Mutating an antibody against a Proteus helix-turn-helix protein

A histidine, the only one in the sequence, sits on a helix at the site this antibody is modelled to cover. Beside it lies a phenylalanine, and further along comes a hydrophobic run of leucine and valine. The target is an HTH cro/C1-type domain-containing protein from Proteus, possibly a single domain of it. All structures and changes in binding described here are computed, and none has been measured.

Target: MKNKKKKIDIKIGHFIRQRRLVLGLNGKDLAEKLNLSQQQISRYERGECSFSFYTLILFLKALDEDINNYIKCFDFESYLNN

Starting antibody Fv: VH: QVQLQESGPGLVKPSETLSLTCTVSGSSLSSYAWHWVRQPPGKGLEGLGVIGIRGNATYNSALMSRVTISKDNSKSQVSLKMSSLTAADTAVYYCARQSRSLDFDVWGQGTTVTVSS VL: DIQMTQSPSSLSASLGDRVTISCSASQGLYGFLNWYQQKPDGTVKLLIYYASNLHSGVPSRFSGSGSGTDYTLTISSLQPEDIATYYCQQSYEEVPTFGGGTKLEIK

Folding the sequences together gives this model.
């Protein structure tokens, strides 16, 4: 369970970082959009924080991402199956 | 329907600067990131760099001193400049659109560039 | 930079054969791996994104799998139009790198 959760957090965080970079936003820009600190943005992007569903939606909206496209990009089934 | 077309000189002399243009139709440049990729004869694909939505560019570390990528949203054009050309720069050059899934979902047909005296 | 190693470099198979192409990365990709088909005329098309998702319009005989550093592309029943060179690509870094390619030929 611990290794699966860490892999999911890293995968989501990396996707968020890549989208931020493609948009040309630095960590401060995204932090301001989300009312978070730069340190919190960095921790999320490195997979050091787990995303709540609400927090993930806020990140995706700030990055102009569709939740449905996000779901297709991550294999949640492999992480949820036992 | 999104189409990408590369254009530029087919033959360039060593030490000169290569200038290529990718003309995009059917898509806004400001909605995606755009890549340049090259393929030397008989060899594999090599990514050269990417230009993001706001004009921020990141380059292949081995080539970053010689490569510049820019875009002109009003002309729907993405440009590549590469200085100090050598014969090793002979290749087919492609532009590609980066989808929101971070894959390259649309490619140009490629343009052949030969670096020869 | 992430090094991508692709094997085999070339492959000859009969129509209807099951074909498997391997791709290995110098570090974990967390599924950020894509597969492309380059036809002999130089045309490049996306086949698979995020390791296992089939791109729209790609025949269902193509599939991708793998995790961590090791990924595979499978063609379940080789067709004549599948003559091409296949490339894996990591999408983990901003400027991605490609595998060396696998040239597929029909016996």
């Amino acid at each position: 369970m611990k290794n699966k959760k860490k892999k999911i957090d890293i995968k989501i965080g990396h996707f968020i970082r890549q989208r931020r970079l493609v948009l040309g936003l630095n960590g401060k820009d995204l932090a301001e959009k989300l009312n978070l600190s730069q340190q919190q943005i960095s921790r999320y992007e490195r997979g050091e924080c787990s995303f709540s569903f609400y927090t993930l939606i806020l990140f995706l909206k700030a990055l102009d991402e569709d939740i449905n496209n996000y779901i297709k990009c991550f294999d949640f089934e492999s992480y949820l199956n036992n | 329907q999104v189409q990408l077309q590369e254009s530029g000189p087919g033959l360039v002399k060593p030490s000169e600067t290569l200038s290529l243009t990718c003309t995009v139709s059917g898509s806004s440049l400001s909605s995606y990131a755009w890549h340049w990729v090259r393929q030397p004869p008989g060899k594999g694909l090599e990514g050269l760099g990417v230009i993001g939505i706001r004009g921020n560019a990141t380059y292949n570390s081995a080539l970053m001193s010689r490569v510049t990528i820019s875009k002109d949203n009003s002309k729907s054009q993405v440009s590549l400049k590469m200085s100090s050309l050598t014969a090793a720069d002979t290749a087919v050059y492609y532009c590609a659109r980066q989808s929101r899934s971070l894959d390259f979902d649309v490619w140009g047909q490629g343009t052949t560039v030969t670096v020869s005296s | 930079d992430i090094q991508m190693t692709q094997s085999p470099s070339s492959l000859s198979a009969s129509l209807g054969d099951r074909v498997t192409i391997s791709c290995s990365a110098s570090q974990g990709l967390y599924g950020f791996l894509n597969w492309y088909q380059q036809k002999p005329d130089g045309t490049v098309k996306l086949l698979i994104y995020y390791a296992s998702n089939l791109h729209s319009g790609v025949p269902s005989r193509f599939s991708g799998s793998g995790s961590g550093t090791d990924y595979t592309l499978t063609i379940s029943s080789l067709q004549p139009e599948d003559i091409a060179t296949y490339y894996c690509q990591q999408s983990y870094e901003e400027v991605p790198t490609f595998g060396g390619g696998t040239k597929l030929e029909i016996k």

Binder residues are marked HC (heavy chain) or LC (light chain), and unmarked residues belong to the target. Numbering runs sequentially along each chain, following no antibody scheme. Each design adds one mutation to the parent, the best design so far.

By the model's reckoning, the LC Tyr92His variant is a far weaker binder than the parent. In CDR-L3, the tyrosine rests against His14 and hydrogen bonds through its backbone to His14 and Gln18. Histidine has a smaller, more polar ring and may cover His14 less well, but the variant cannot be placed reliably enough to tell.

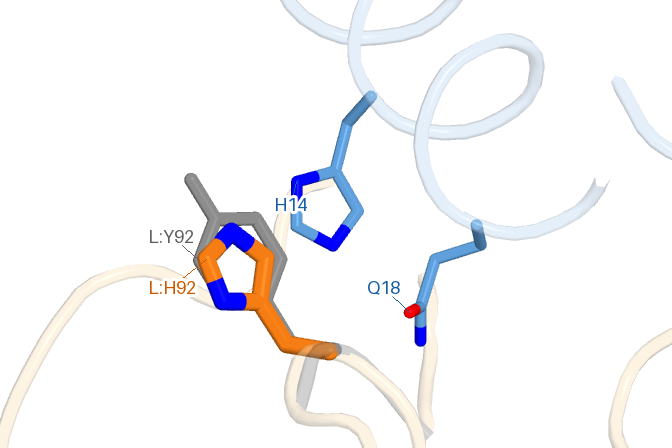
LC Tyr92His laid onto the parent's pose near His14 and Gln18, with the old side chain gray, the new one orange and target residues blue. Dashes in these pictures mark polar contacts in a single prediction; only those that persist from model to model count as bonds in the text.

HC Asn56Leu is predicted to make a much worse binder. This CDR-H2 asparagine hydrogen bonds to the backbone of Leu21 and lies against Gly24. The model settles on no clear placement for the variant, but leucine has no polar group to offer that backbone, which plausibly accounts for the loss.

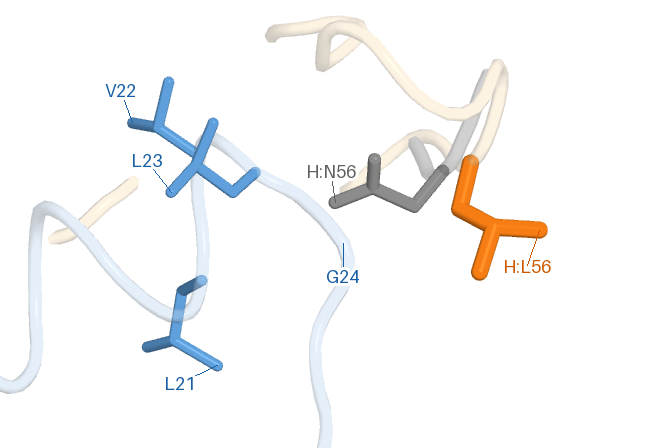
HC Asn56Leu laid onto the parent's pose beside Leu21, Val22, Leu23 and Gly24.

With LC Tyr30Arg, the binder's modelled hold on the target loosens sharply. The CDR-L1 tyrosine leans on Lys7 and Ile10. Arginine would trade that ring for a positive charge beside a lysine-rich stretch, so repulsion is a reasonable guess, though there is no dependable structure to check it against.

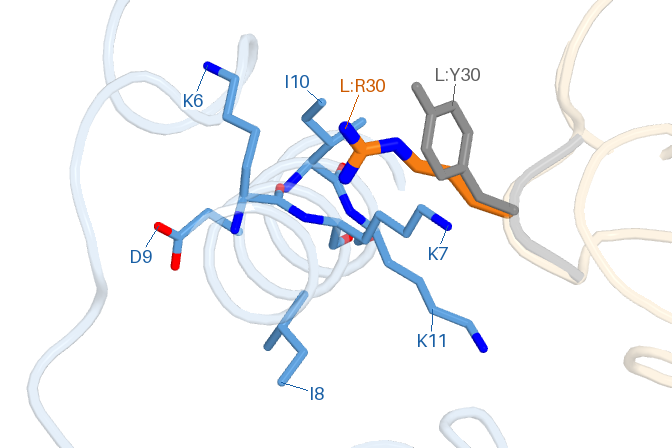
LC Tyr30Arg laid onto the parent's pose along the stretch from Lys6 to Lys11.

With LC Glu93Arg, predicted binding comes out far weaker than for the parent. The CDR-L3 glutamate reaches Gln18 through a backbone hydrogen bond, which arginine could in principle keep. Reversing the charge near a basic helix may be the trouble, but the variant's position is too uncertain to show it.

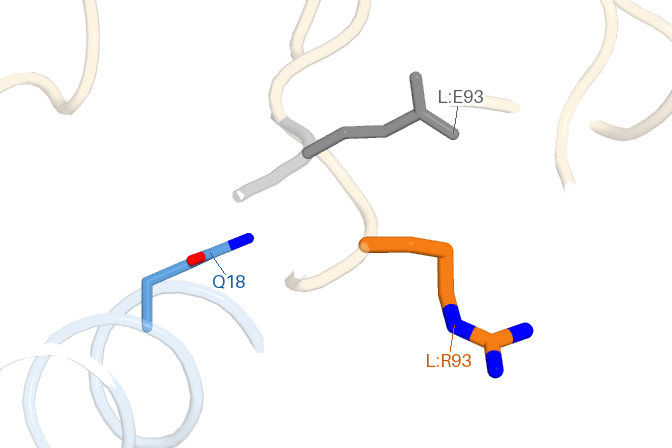
LC Glu93Arg, shown with Gln18.

Following LC Glu94Gln, the antibody is expected to bind the target more strongly. Both side chains lie against Leu21, so the contacts alone do not explain the gain. Glutamine keeps the shape and drops the charge, which probably makes it less costly to shield from water beside a leucine. This design becomes the parent.

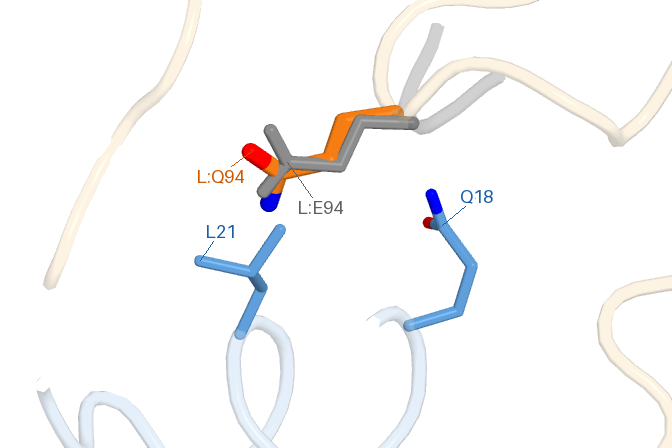
LC Glu94Gln, shown with Gln18 and Leu21.

Under HC Gln98Arg, computed affinity goes down steeply. The CDR-H3 glutamine only grazes Val22, whereas arginine presses against it and the antibody shifts on the target. New contacts appear, including a salt bridge from HC Arg54 to Asp29. However, HC Ile53 loses both its backbone hydrogen bond and its packing with Val22, and HC Arg54 comes off Leu23. The longer side chain seems to pry CDR-H2 away from the end of the helix.

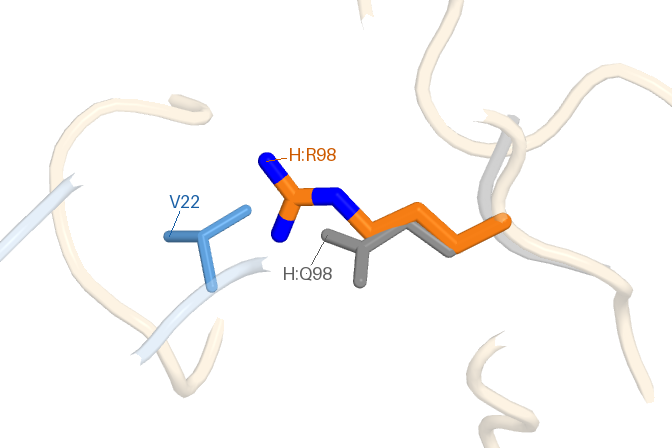
HC Gln98Arg near Val22, with the parent laid onto the new pose.

The model rates the HC Asn56Gln variant about as good a binder as the parent. Glutamine keeps the hydrogen bond to the Leu21 backbone and the contact with Gly24, and adds a bond to the Val22 backbone, while HC Arg100 loses touch with Tyr70. Keeping an amide appears to be enough here, and the extra bond brings no net gain. The parent retains asparagine.

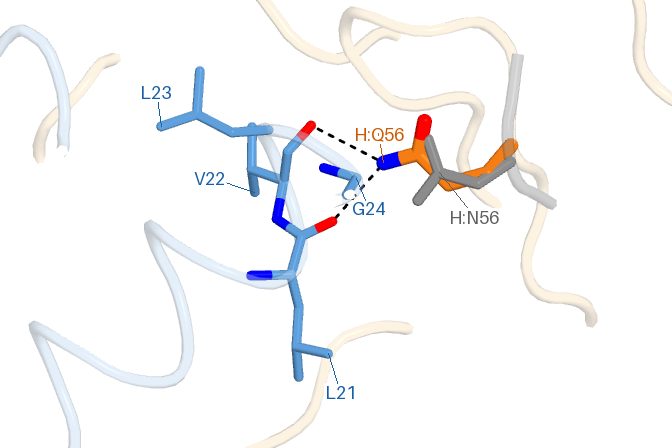
HC Asn56Gln beside Leu21, Val22, Leu23 and Gly24.

LC Tyr50Thr brings essentially no change in predicted binding. In CDR-L2, threonine contacts Cys73 just as tyrosine does, suggesting that this contact does not need a large ring. With nothing gained, the mutation is not carried forward.

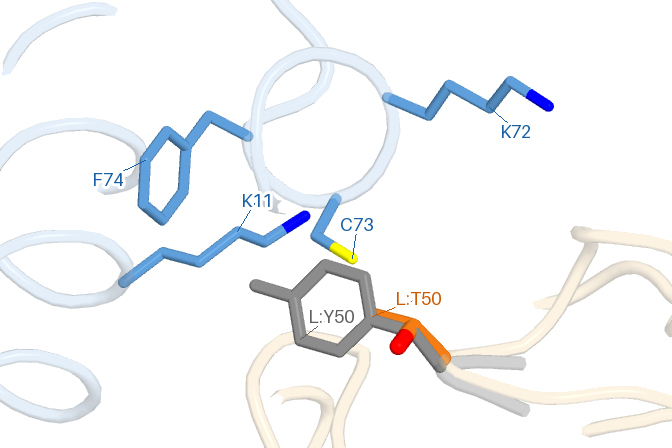
LC Tyr50Thr, shown with Lys11, Lys72, Cys73 and Phe74.

With HC Arg54Ile, the computed hold on the target loosens. The CDR-H2 arginine lies along Leu23 and hydrogen bonds to its backbone. Isoleucine touches Leu23 and Gly24 but makes no such bond. Elsewhere, LC Tyr50 gains a contact with Lys11 and HC Arg100 loses the one with Tyr70. Where a helix ends and exposes its backbone, added hydrophobic contact apparently does not replace a long polar side chain.

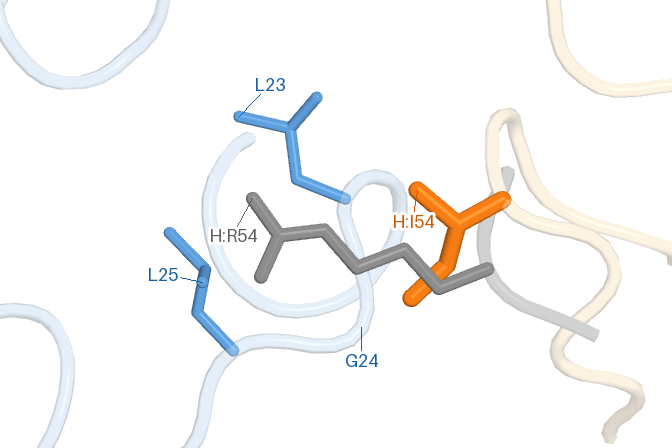
HC Arg54Ile beside Leu23, Gly24 and Leu25.

With LC Tyr92Arg, modelled binding comes out weaker than for the parent. Arginine keeps the backbone hydrogen bond to Gln18 but loses both the bond and the packing with His14, and LC Tyr30 now touches that histidine instead. The likely cost is the loss of the tyrosine's close fit against His14.

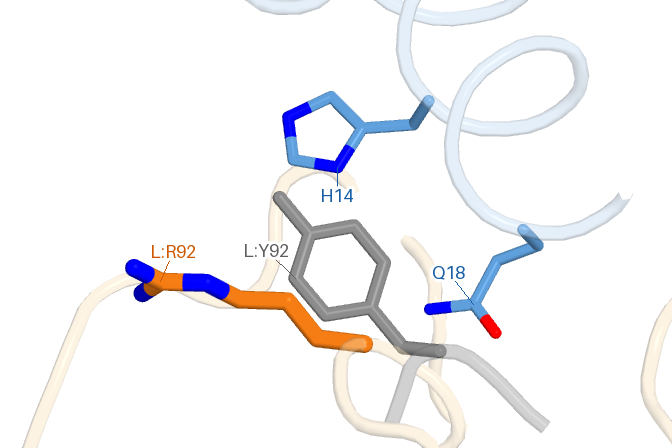
LC Tyr92Arg, shown with His14 and Gln18.

Following HC Arg100Ser, the antibody is predicted to bind far more weakly. This CDR-H3 arginine forms a salt bridge with Glu65 and lies against both Glu65 and Tyr70, although it also sits near the like charge of Arg19. Serine makes only a hydrogen bond to Asn69. Since HC Asn56Gln gives up the Tyr70 contact at no net cost, Glu65 is probably the partner that matters, and pairing with it seems to outweigh any repulsion from Arg19.

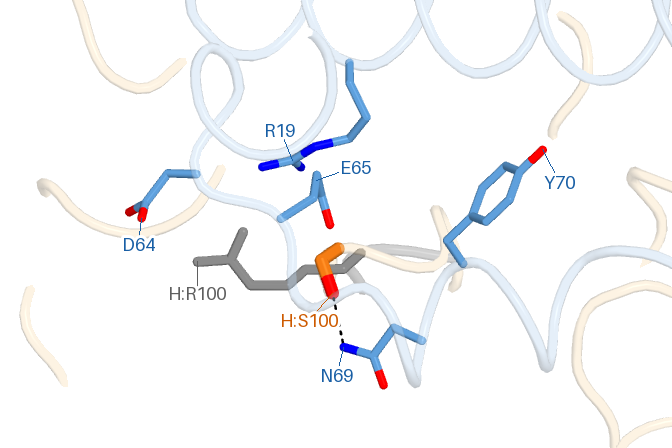
HC Arg100Ser, shown with Arg19, Asp64, Glu65, Asn69 and Tyr70.

Under LC Asn53Leu, expected affinity goes up. The CDR-L2 asparagine hardly reaches Lys72 and Cys73, while leucine settles against both, and HC Arg54 picks up a contact with Gly24. Cysteine and the hydrocarbon stem of lysine offer a nonpolar surface, which likely suits leucine better than an amide. This design, which also carries LC Glu94Gln, becomes the parent.

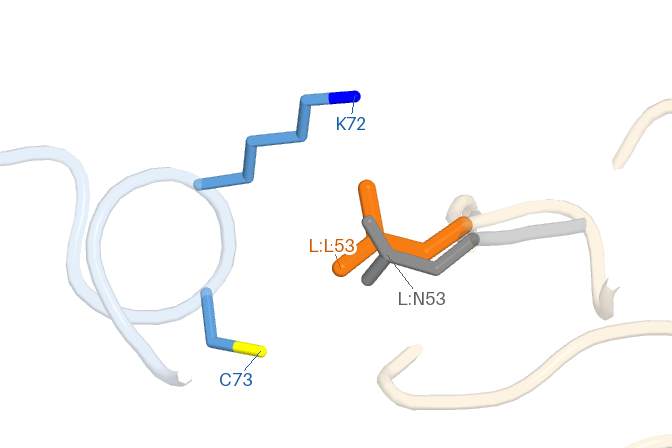
LC Asn53Leu beside Lys72 and Cys73.

Made on this parent, the LC Tyr92His variant is, by the model's reckoning, a far weaker binder. Tyrosine here still rests on His14 and bonds to it through the backbone, and the histidine variant again has no trustworthy placement. Taken with the arginine result, this suggests that the position needs more than just a ring or just a long side chain.

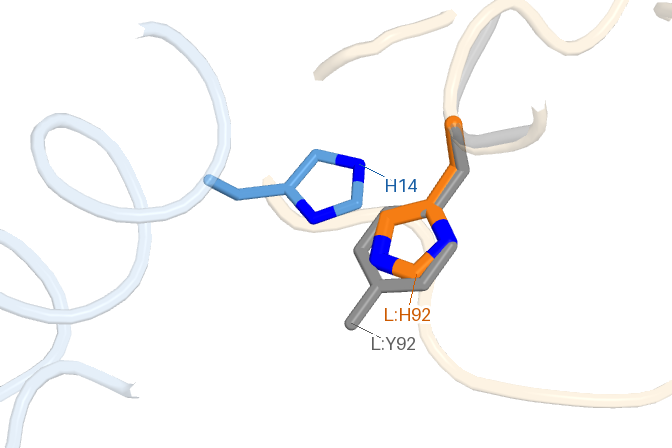
LC Tyr92His laid onto the parent's pose near His14.

HC Asn56Tyr gives a much worse binder in the prediction. Tyrosine loses the hydrogen bond to the Leu21 backbone and only brushes Gly24, and the antibody moves. HC Arg54 finds a salt bridge with Asp64, but HC Leu102 leaves Phe15 and LC Tyr30 leaves Ile10, among other changes. Of the side chains tried at HC position 56, only the amides fare well, probably because they can meet the backbone without crowding it.

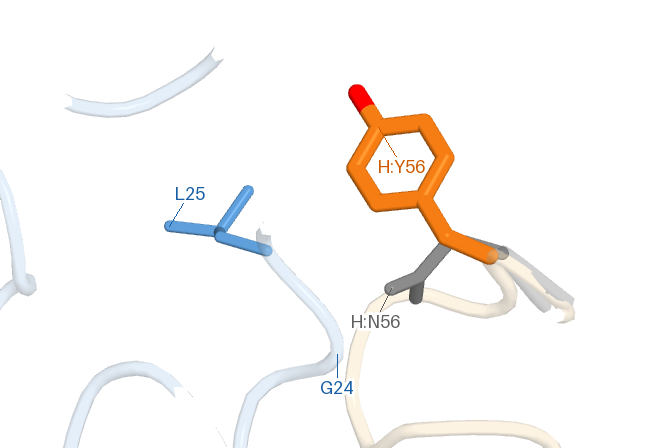
HC Asn56Tyr near Gly24 and Leu25, with the parent laid onto the new pose.

With HC Ala57Thr, the predicted hold on the target tightens. Neither alanine nor threonine at this CDR-H2 position makes a lasting contact with the target, so the contacts leave the gain unexplained. An effect on the shape of the loop is possible but not shown. The mutation is kept.

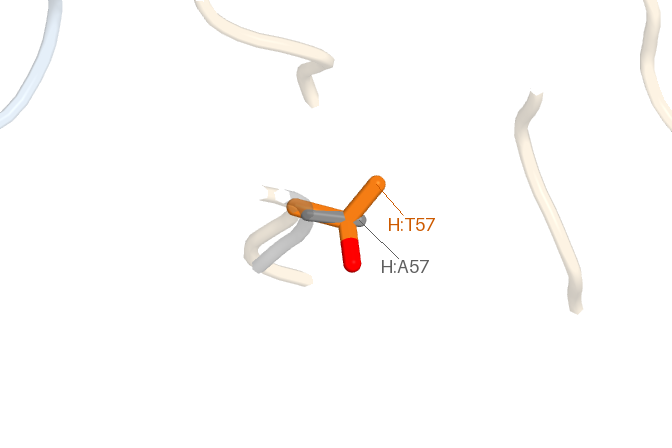
HC Ala57Thr, with no target residue close enough to be drawn.

The best design overall combines LC Glu94Gln, LC Asn53Leu and HC Ala57Thr. It is predicted to bind far better than the starting antibody, and its modelled interface is of moderate confidence.

Final antibody Fv: VH: QVQLQESGPGLVKPSETLSLTCTVSGSSLSSYAWHWVRQPPGKGLEGLGVIGIRGNTTYNSALMSRVTISKDNSKSQVSLKMSSLTAADTAVYYCARQSRSLDFDVWGQGTTVTVSS VL: DIQMTQSPSSLSASLGDRVTISCSASQGLYGFLNWYQQKPDGTVKLLIYYASLLHSGVPSRFSGSGSGTDYTLTISSLQPEDIATYYCQQSYEQVPTFGGGTKLEIK

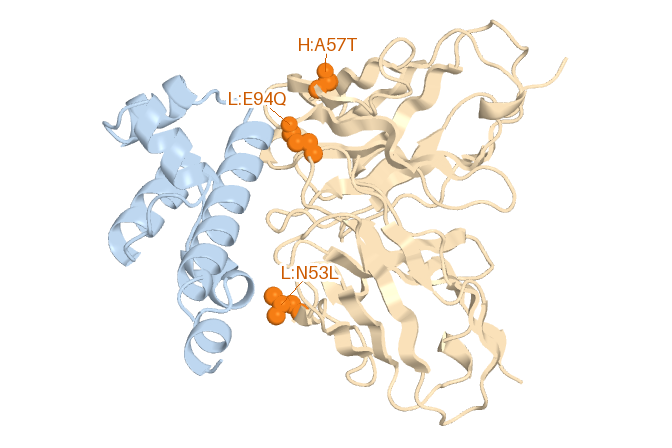
The final complex, with the target pale blue, the binder pale orange and the side chains that differ from the start as orange spheres.

For this target, the predictions favor aromatic cover along the helix bearing His14: tyrosine at LC position 92 against the histidine, and tyrosine at LC position 30 against Ile10. LC Phe32 and HC Leu102 cover Phe15, and HC Ala33 and HC Ile53 meet Val22, though none of these four is tested by mutation. Where the helix ends, the model prefers an amide at HC position 56 for the Leu21 backbone and arginine over isoleucine at HC position 54, even though that arginine's hydrogen bond is absent from the final structure. Glu65 appears to call for the long, positive side chain of HC Arg100.

The predicted gains come from neutral glutamine at LC position 94 beside Leu21, leucine at LC position 53 against Lys72 and Cys73, and, for unclear reasons, threonine at HC position 57. LC position 50 tolerates a smaller residue. The predictions argue against introducing arginine at LC positions 30, 92 and 93 or HC position 98, against histidine at LC position 92, and against leucine or tyrosine at HC position 56. They also caution against trading the established fit for new contacts, since both designs that visibly shift the antibody gain a salt bridge yet are computed to bind far more weakly.